# A minibinder against a YuzB family protein

The target was a small YuzB family protein from Bacillaceae. Its site consisted of an acidic helical face and the exposed edge of a neighboring β-strand.

Target sequence: MGLFTKKKQTIKVEFCTNNFDRFYNDDALDELEEFIDKHSIKFREMDCLSFCDECECSPYALINHKFIDANTPEELLKKLKEQL

Starting binder, 94 residues: SYEAEIEAYRRDPRYFQRERVFGGKKSEAELRRMAERYRELYRRRGVDIEFFIMASKNGVRVFAFAPRMSEERNKEIRRIIKEAMRLIAREIRQ

A model of the two together, with the target as the first chain:
């Protein structure tokens, strides 16, 4: 019997370093990192050696292994928040 | 083991966790000495950061763990870890 067993699994997010450098300012990074640290989110940042083609067009992340992008870092964070 | 220490920090909610993967290749001994040097560098500045640096199939994996503090202090520590990661990446590429 599992009353209120509604428990989100740990969310994994992976970001590309070059994507951060290209699309994020300090305020956007601060907002993202504050959100990540307040929640049970596994955060990984990776060099863009394997992902350069995907990195050129828009801010993106792999959220639980799914490619998710948006027009701005703030919109991407909104999509991440919706995964909670 | 090294991996066991990393896992213990990853599960401890009192710590910030950051993980980065860089391209490059160094020996395990060199990576271990690098982690110790960066830990000492920041301790001399009054900042406690535990670094773990290891080889992986995707290059070099770096973990940084630091204790959570006030929100203002946490913001500063996040910035310091980001700067440390950039310095480590530069050294790994050499």
């Amino acid at each position: 019997m599992g009353l209120f067993t509604k428990k989100k699994q740990t969310i994994k997010v992976e970001f590309c370093t070059n994507n951060f450098d290209r699309f994020y300012n300090d305020d956007a990074l601060d907002e993202l990192e504050e959100f990540i640290d307040k929640h049970s989110i596994k955060f990984r940042e990776m060099d863009c050696l394997s992902f350069c083609d995907e990195c050129e067009c828009s801010p993106y992340a792999l959220i639980n292994h799914k490619f998710i992008d948006a027009n701005t870092p703030e919109e991407l964070l909104k999509k991440l928040k919706e995964q909670l | 083991s090294y991996e066991a220490e990393i896992e213990a920090y990853r599960r401890d909610p009192r710590y910030f966790q950051r993980e980065r993967v860089f391209g490059g290749k160094k020996s395990e001994a060199e990576l271990r000495r690098m982690a110790e040097r960066y830990r000492e560098l920041y301790r001399r500045r009054g900042v406690d950061i535990e670094f773990f640096i290891m080889a992986s199939k995707n290059g070099v994996r770096v973990f940084a763990f630091a204790p959570r503090m006030s929100e203002e202090r946490n913001k500063e520590i996040r910035r310091i870890i980001k700067e440390a990661m950039r310095l480590i990446a530069r050294e790994i590429r050499q």

The binder's first strand paired with the target's edge strand, and its third helix lay against the acidic face. All structures and outcomes described here were computed, not measured. Each variant was made from the best design so far, called the parent, and compared with it.

## The acidic face and the strand beside it

The first variant changed Lys82 to Arg in the binder's third helix, where the lysine formed a salt bridge with target Glu33. The calculation strongly favored it, and it became the parent. Arg82 bridged target Asp26, Asp30 and Glu33 and lay against Leu29, while binder Arg79 gained contacts with target Asp26 and Asp27. The broad guanidinium group probably engaged this carboxylate cluster more fully than a lysine amine could.

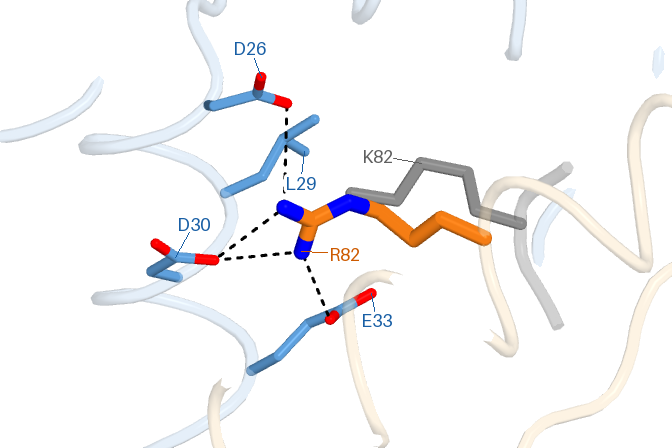
Binder Lys82 to Arg, with the old side chain gray, the new one orange, and target Asp26, Leu29, Asp30 and Glu33 blue. Only one of the repeated predictions is pictured each time, with dashes for its possible hydrogen bonds; the text follows the consensus of the predictions, so the two can differ.

The next variant combined Phe16 to Ser, Arg20 to Phe, Phe22 to Trp and Arg78 to Val. On the binder's strand, Phe16 rested on target Asp37, Arg20 bridged target Glu33 and Glu45, and Phe22 grazed target Asp47. From the third helix, Arg78 bridged target Asp37. The combination was disfavored. Phe20, Trp22 and Val78 all packed against the target, though Ser16 hardly reached it. The new packing may not have repaid the lost salt bridges, but no single change could be blamed.

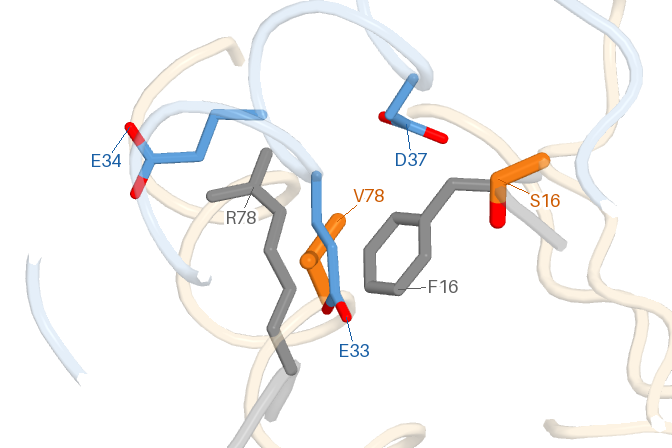
Binder Arg78 to Val and Phe16 to Ser, with target Glu33, Glu34 and Asp37.

Another variant changed Phe16 to Asn, Arg18 to Glu, Glu19 to Asp and Arg20 to Val, all in the binder's first strand. Besides the Phe16 and Arg20 contacts just described, this stretch supplied salt bridges from Arg18 to target Glu33 and Asp37, and from Glu19 to target Arg44. The set was predicted to destabilize the complex greatly, and the binder could no longer be placed reliably. Making the strand more negative beside an acidic surface was a plausible cause.

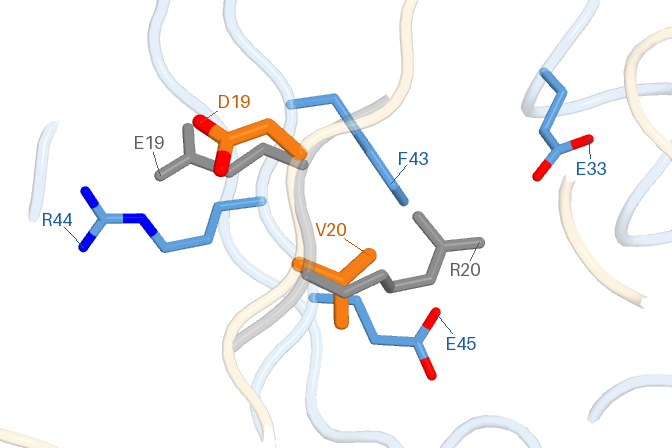
Binder Arg20 to Val and Glu19 to Asp, laid onto the parent's pose, with target Glu33, Phe43, Arg44 and Glu45.

## The first strand and the residues leading into it

Binder Asp12, a loop residue with no persistent target contact, was changed to Met. The calculation was indifferent, and the parent stayed. Methionine found no lasting partner either.

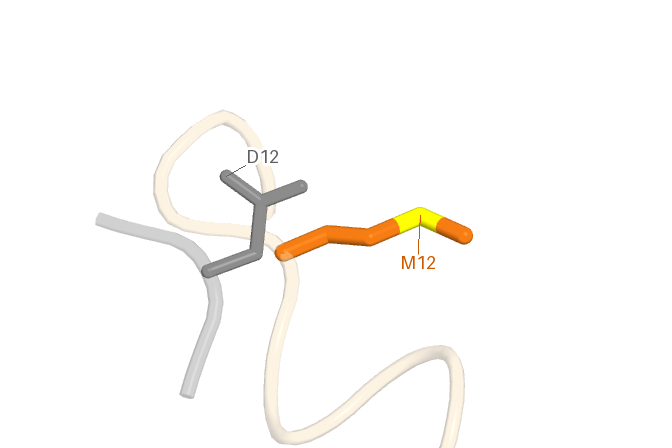
Binder Asp12 to Met, with no target residue close enough to draw.

Changing Arg18 to Met replaced a binder side chain that lay against target Glu33 and Phe43 and bridged Glu33 and Asp37. This was predicted to destabilize the complex. Met18 only brushed Glu33, and although binder Arg68 picked up a bridge to Asp37, a long chain without charge was apparently not enough.

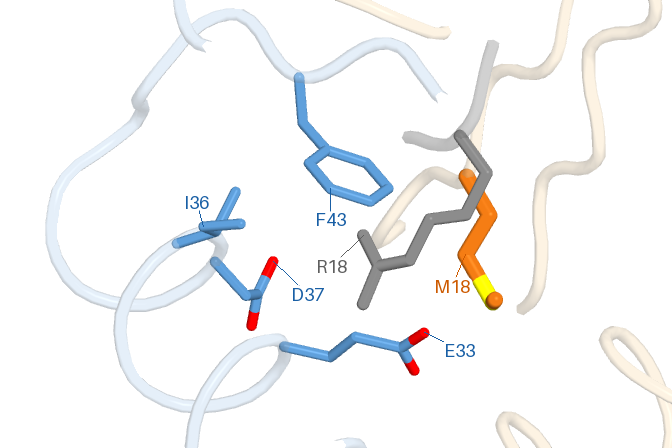
Binder Arg18 to Met, with target Glu33, Ile36, Asp37 and Phe43.

In the binder's first helix, Arg11 to His altered a residue that did not consistently touch the target. Predicted stability was essentially unchanged, and the change was not kept. Histidine likewise stayed out of the interface.

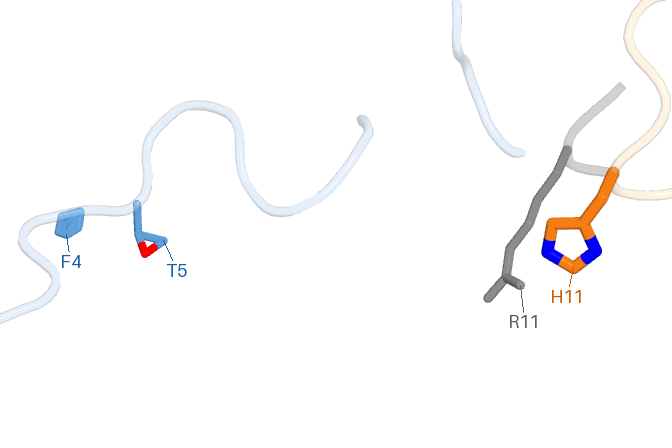
Binder Arg11 to His, with target Phe4 and Thr5.

Binder Glu19, which packed and paired its charge with target Arg44 and hydrogen-bonded to the backbone of Glu45, was changed to Lys. The calculation strongly disfavored this variant. Lys19 put a positive charge beside Arg44, and binder Val21 lost its backbone bond to target Asp47. Repulsion probably loosened the strand pairing: even an acidic site can have a basic spot that needs its own complement.

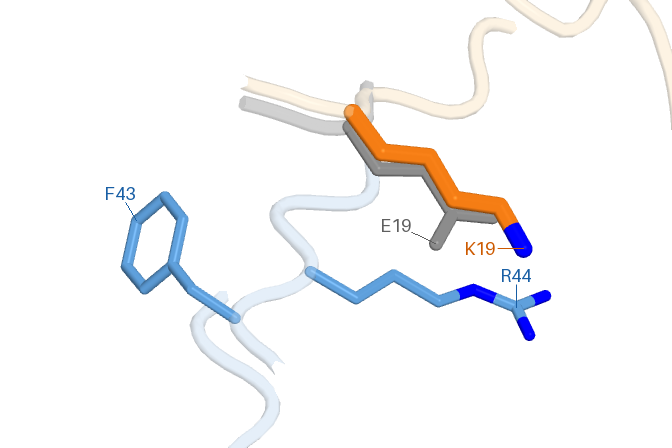
Binder Glu19 to Lys, with target Phe43 and Arg44.

Pro13 to Met fell in the binder's loop, where proline made no regular target contact. The prediction hardly moved, and the parent was retained. Met13 made none either, and a salt bridge from binder Arg93 to target Asp47 disappeared at no evident cost.

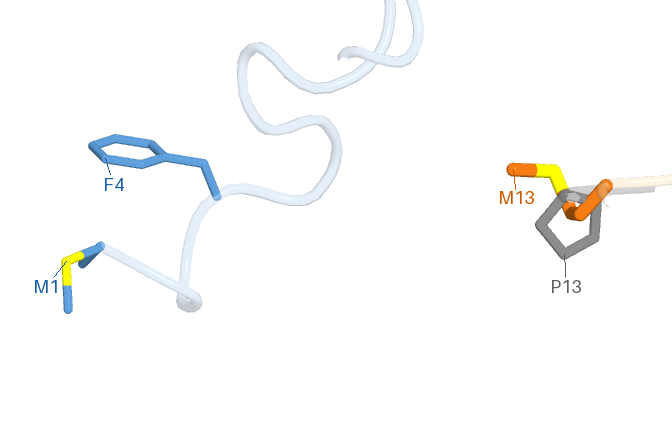
Binder Pro13 to Met, with target Met1 and Phe4.

## Around target Glu33

Binder Arg78 lay across target Glu33 and Glu34 and bridged Asp37. Changing it to Asn was predicted to be strongly destabilizing. Asn78 scarcely met Glu33 and Asp37, presumably being too short for the packing as well as lacking the charge.

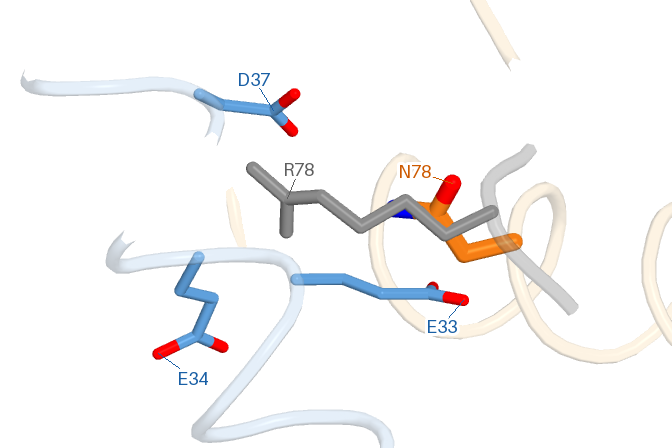
Binder Arg78 to Asn, with target Glu33, Glu34 and Asp37.

Arg82 to Met replaced the binder residue spanning target Asp26, Leu29, Asp30 and Glu33. It was heavily disfavored, and no dependable binding arrangement emerged. The parent's contacts suggested that the charge here helped anchor the helix.

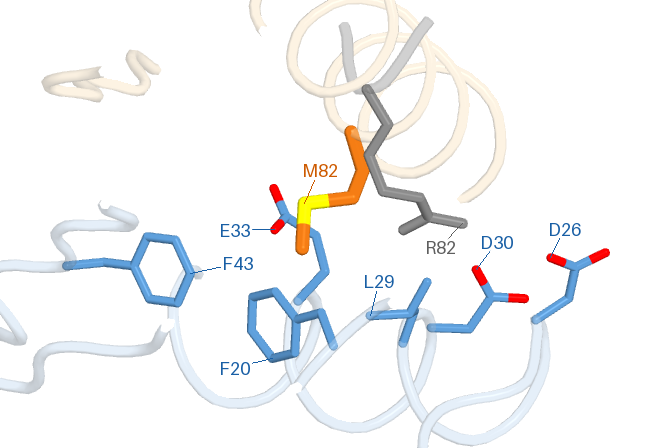
Binder Arg82 to Met, with target Phe20, Asp26, Leu29, Asp30, Glu33 and Phe43.

Binder Arg18, in contact with target Glu33, Asp37 and Phe43, was next changed to Gln. The calculation disfavored it. Gln18 only skimmed Glu33 and Phe43, while binder Arg20 and Arg68 gained contacts with target Phe43 and Asp37, respectively. Since neither a polar nor a nonpolar neutral residue matched arginine, its charge and reach probably mattered.

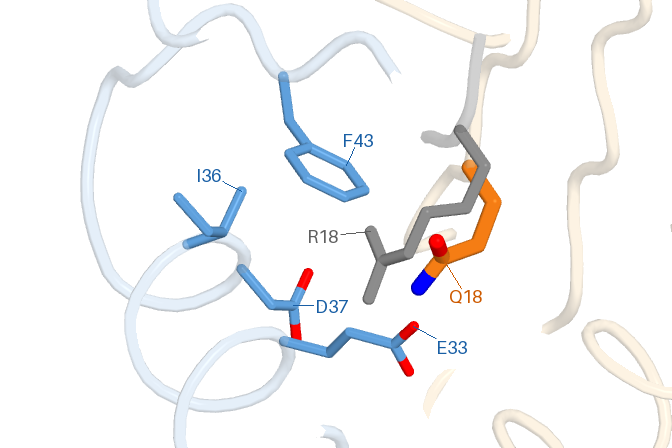
Binder Arg18 to Gln, with target Glu33, Ile36, Asp37 and Phe43.

## The edge strand near target Asp47

Phe22 to Val altered a binder strand residue that lightly touched target Asp47. This was predicted to stabilize the complex and gave the new parent. Val22 touched Asp47 just as lightly, so the contacts did not explain the gain. Valine's preference for β-structure may have contributed.

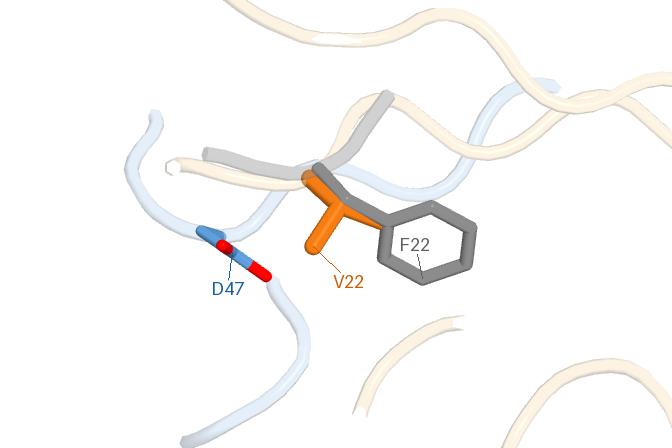
Binder Phe22 to Val, with target Asp47.

The following variant combined Val21 to Ala, Val22 to Ile, Arg79 to Met and Arg86 to Leu. Binder Val21 packed against target Arg44 and Met46, and Arg79 bridged target Asp27 and Asp30; Val22 and Arg86 made only glancing contacts. A large destabilization was predicted. Ala21 kept its backbone bonds and Met46 contact but lost Arg44, Met79 and Leu86 left the interface, and binder Arg82 lost its bridge to target Asp26. Thinner strand packing and reduced helix charge could both have contributed.

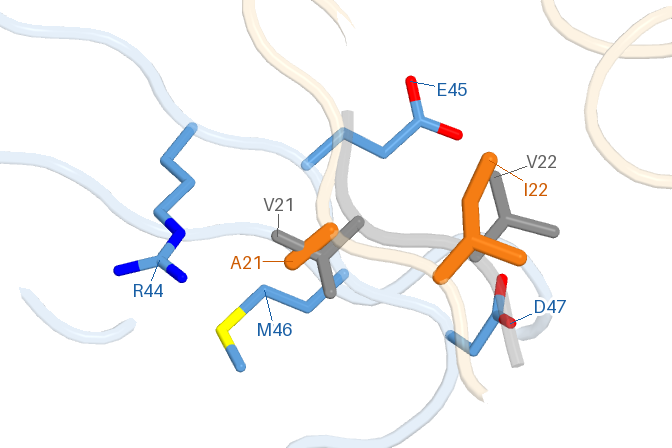
Binder Val21 to Ala and Val22 to Ile, with target Arg44, Glu45, Met46 and Asp47.

Phe16 to Leu, Arg20 to Val, Gly23 to Lys and Asn58 to Glu also came together. Binder Phe16 rested on target Asp37, Arg20 hydrogen-bonded to target Thr17 and bridged Glu45, and Gly23 made a backbone hydrogen bond to target Asp47. Asn58, in a binder loop, had no steady partner. The calculation favored the set, and it was carried forward.

Glu58 now bridged target Arg44, Val20 still packed against Glu45, Lys23 kept the backbone bond, and Leu16 just reached Asp37. Binder Arg18 shifted a salt bridge from target Asp37 to Glu45, while binder Arg68 took up Asp37. This rearrangement may have covered for the missing Arg20, although the changes were not separated.

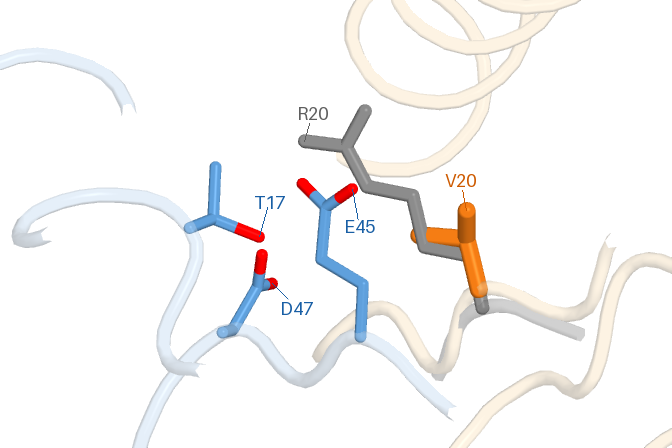
Binder Arg20 to Val, with target Thr17, Glu45 and Asp47.

## Across the helical face and paired strands

Binder Arg82, still bridging target Asp26, Asp30 and Glu33, was changed to Ile. The complex was predicted to be much less stable. Ile82 made only marginal contact with Glu33, and a new bridge from binder Arg86 to target Glu45 did not compensate. As with methionine, a hydrophobic side chain seemed poorly suited to the carboxylate cluster.

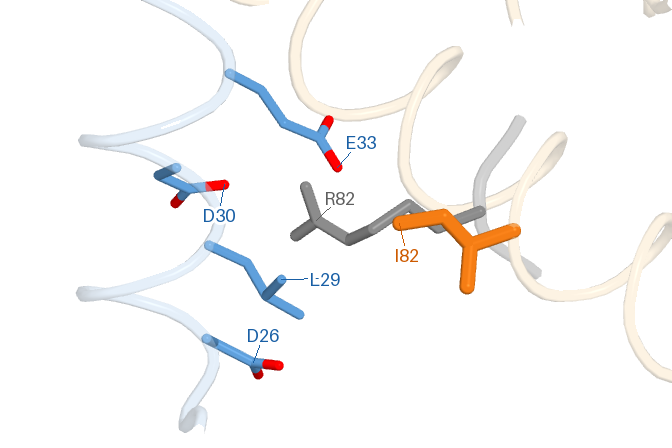
Binder Arg82 to Ile, with target Asp26, Leu29, Asp30 and Glu33.

Another variant changed Val20 to Tyr, Val21 to Gln, Arg79 to Tyr and Arg93 to Lys. The binder's valines packed along target Arg44 through Met46, Arg79 bridged target Asp27 and Asp30, and Arg93 bridged target Asp47. The calculation strongly disfavored the combination. Tyr20 and Gln21 added hydrogen bonds and Lys93 kept its bridge, but Tyr79 lost contact and binder Glu58 parted from target Arg44. The new bonds may not have offset those losses.

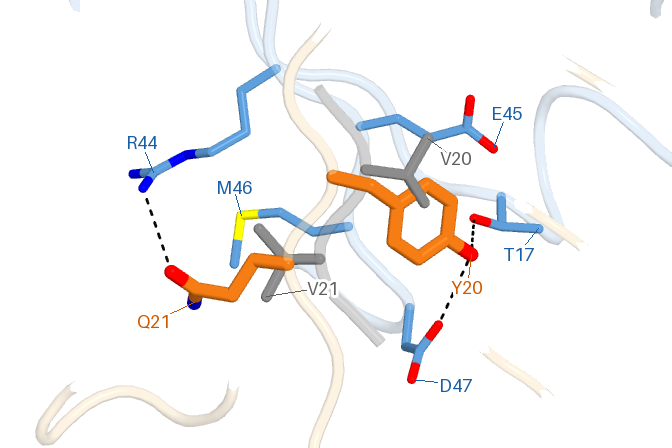
Binder Val21 to Gln and Val20 to Tyr, with target Thr17, Arg44, Glu45, Met46 and Asp47.

Next came Tyr9 to Phe, Arg10 to Met, Arg18 to Met and Lys23 to Pro. Binder Tyr9 and Arg10 had no sustained target contacts, Arg18 bridged target Glu33 and Glu45, and the Lys23 backbone bonded to target Asp47. Together these were predicted to destabilize the complex severely. Met10 and Met18 only grazed the target, and Pro23 lay against Asp47 without the hydrogen bond. Proline has no backbone NH to donate, which may have compounded the loss of Arg18.

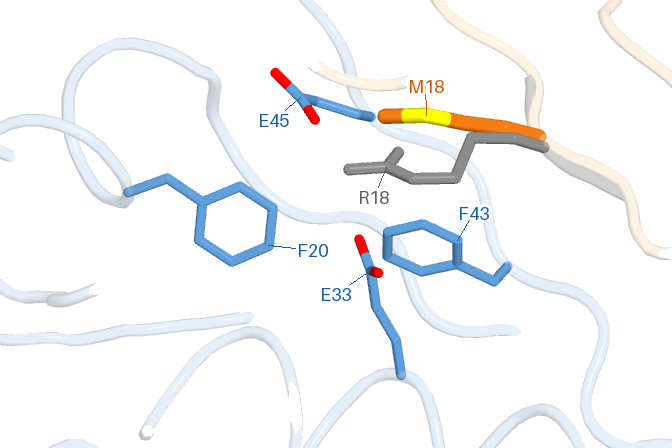
Binder Arg18 to Met, with target Phe20, Glu33, Phe43 and Glu45.

Near the end of the binder's third helix, Arg93 bridged target Asp47. Changing it to Lys was neither favored nor disfavored, and the parent stood. Lys93 made the same bridge, suggesting that either cation served.

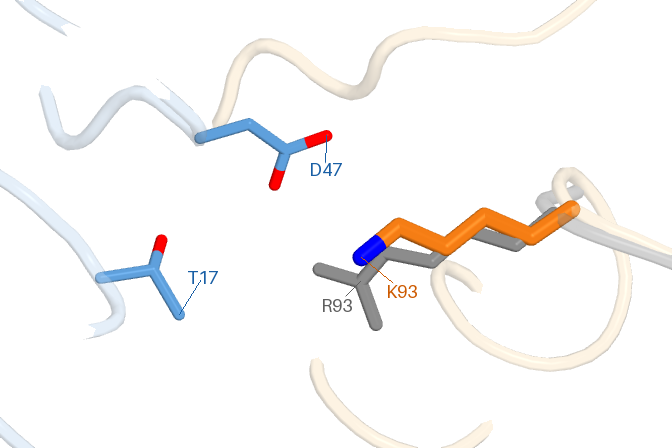
Binder Arg93 to Lys, with target Thr17 and Asp47.

## The interface as a whole

The best design carried Lys82 to Arg, Phe22 to Val, and the jointly introduced Phe16 to Leu, Arg20 to Val, Gly23 to Lys and Asn58 to Glu. The calculation strongly favored it over the start and modelled its interface with confidence.

Final binder: SYEAEIEAYRRDPRYLQREVVVKGKKSEAELRRMAERYRELYRRRGVDIEFFIMASKEGVRVFAFAPRMSEERNKEIRRIIREAMRLIAREIRQ

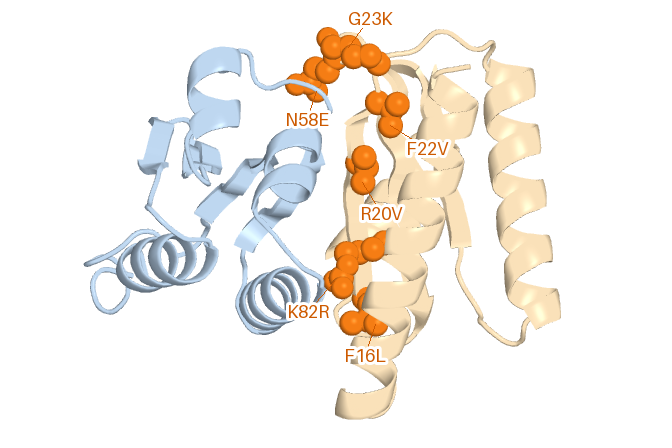
The final complex, with the target pale blue, the binder pale orange, and side chains that differ from the start as orange spheres.

Against the target's acidic helical face, the predictions favored long, positive side chains. Single changes supported arginine at binder positions 82, 78 and 18, and at 82 even lysine fell well short. Binder Arg79 appeared to help too, though it was only changed alongside other residues.

Along the target's edge strand, they favored backbone pairing through binder positions 19 and 21, with glutamate at 19 facing target Arg44, and valine over phenylalanine at 22. Evidence for valines at 20 and 21, a backbone hydrogen bond at 23 and glutamate at 58 came only from combined changes. Binder positions 11, 12, 13 and 93 tolerated the replacements tried. The predictions argued against neutral substitutes for the central arginines, a positive charge at position 19, and anything that loosened the paired strands.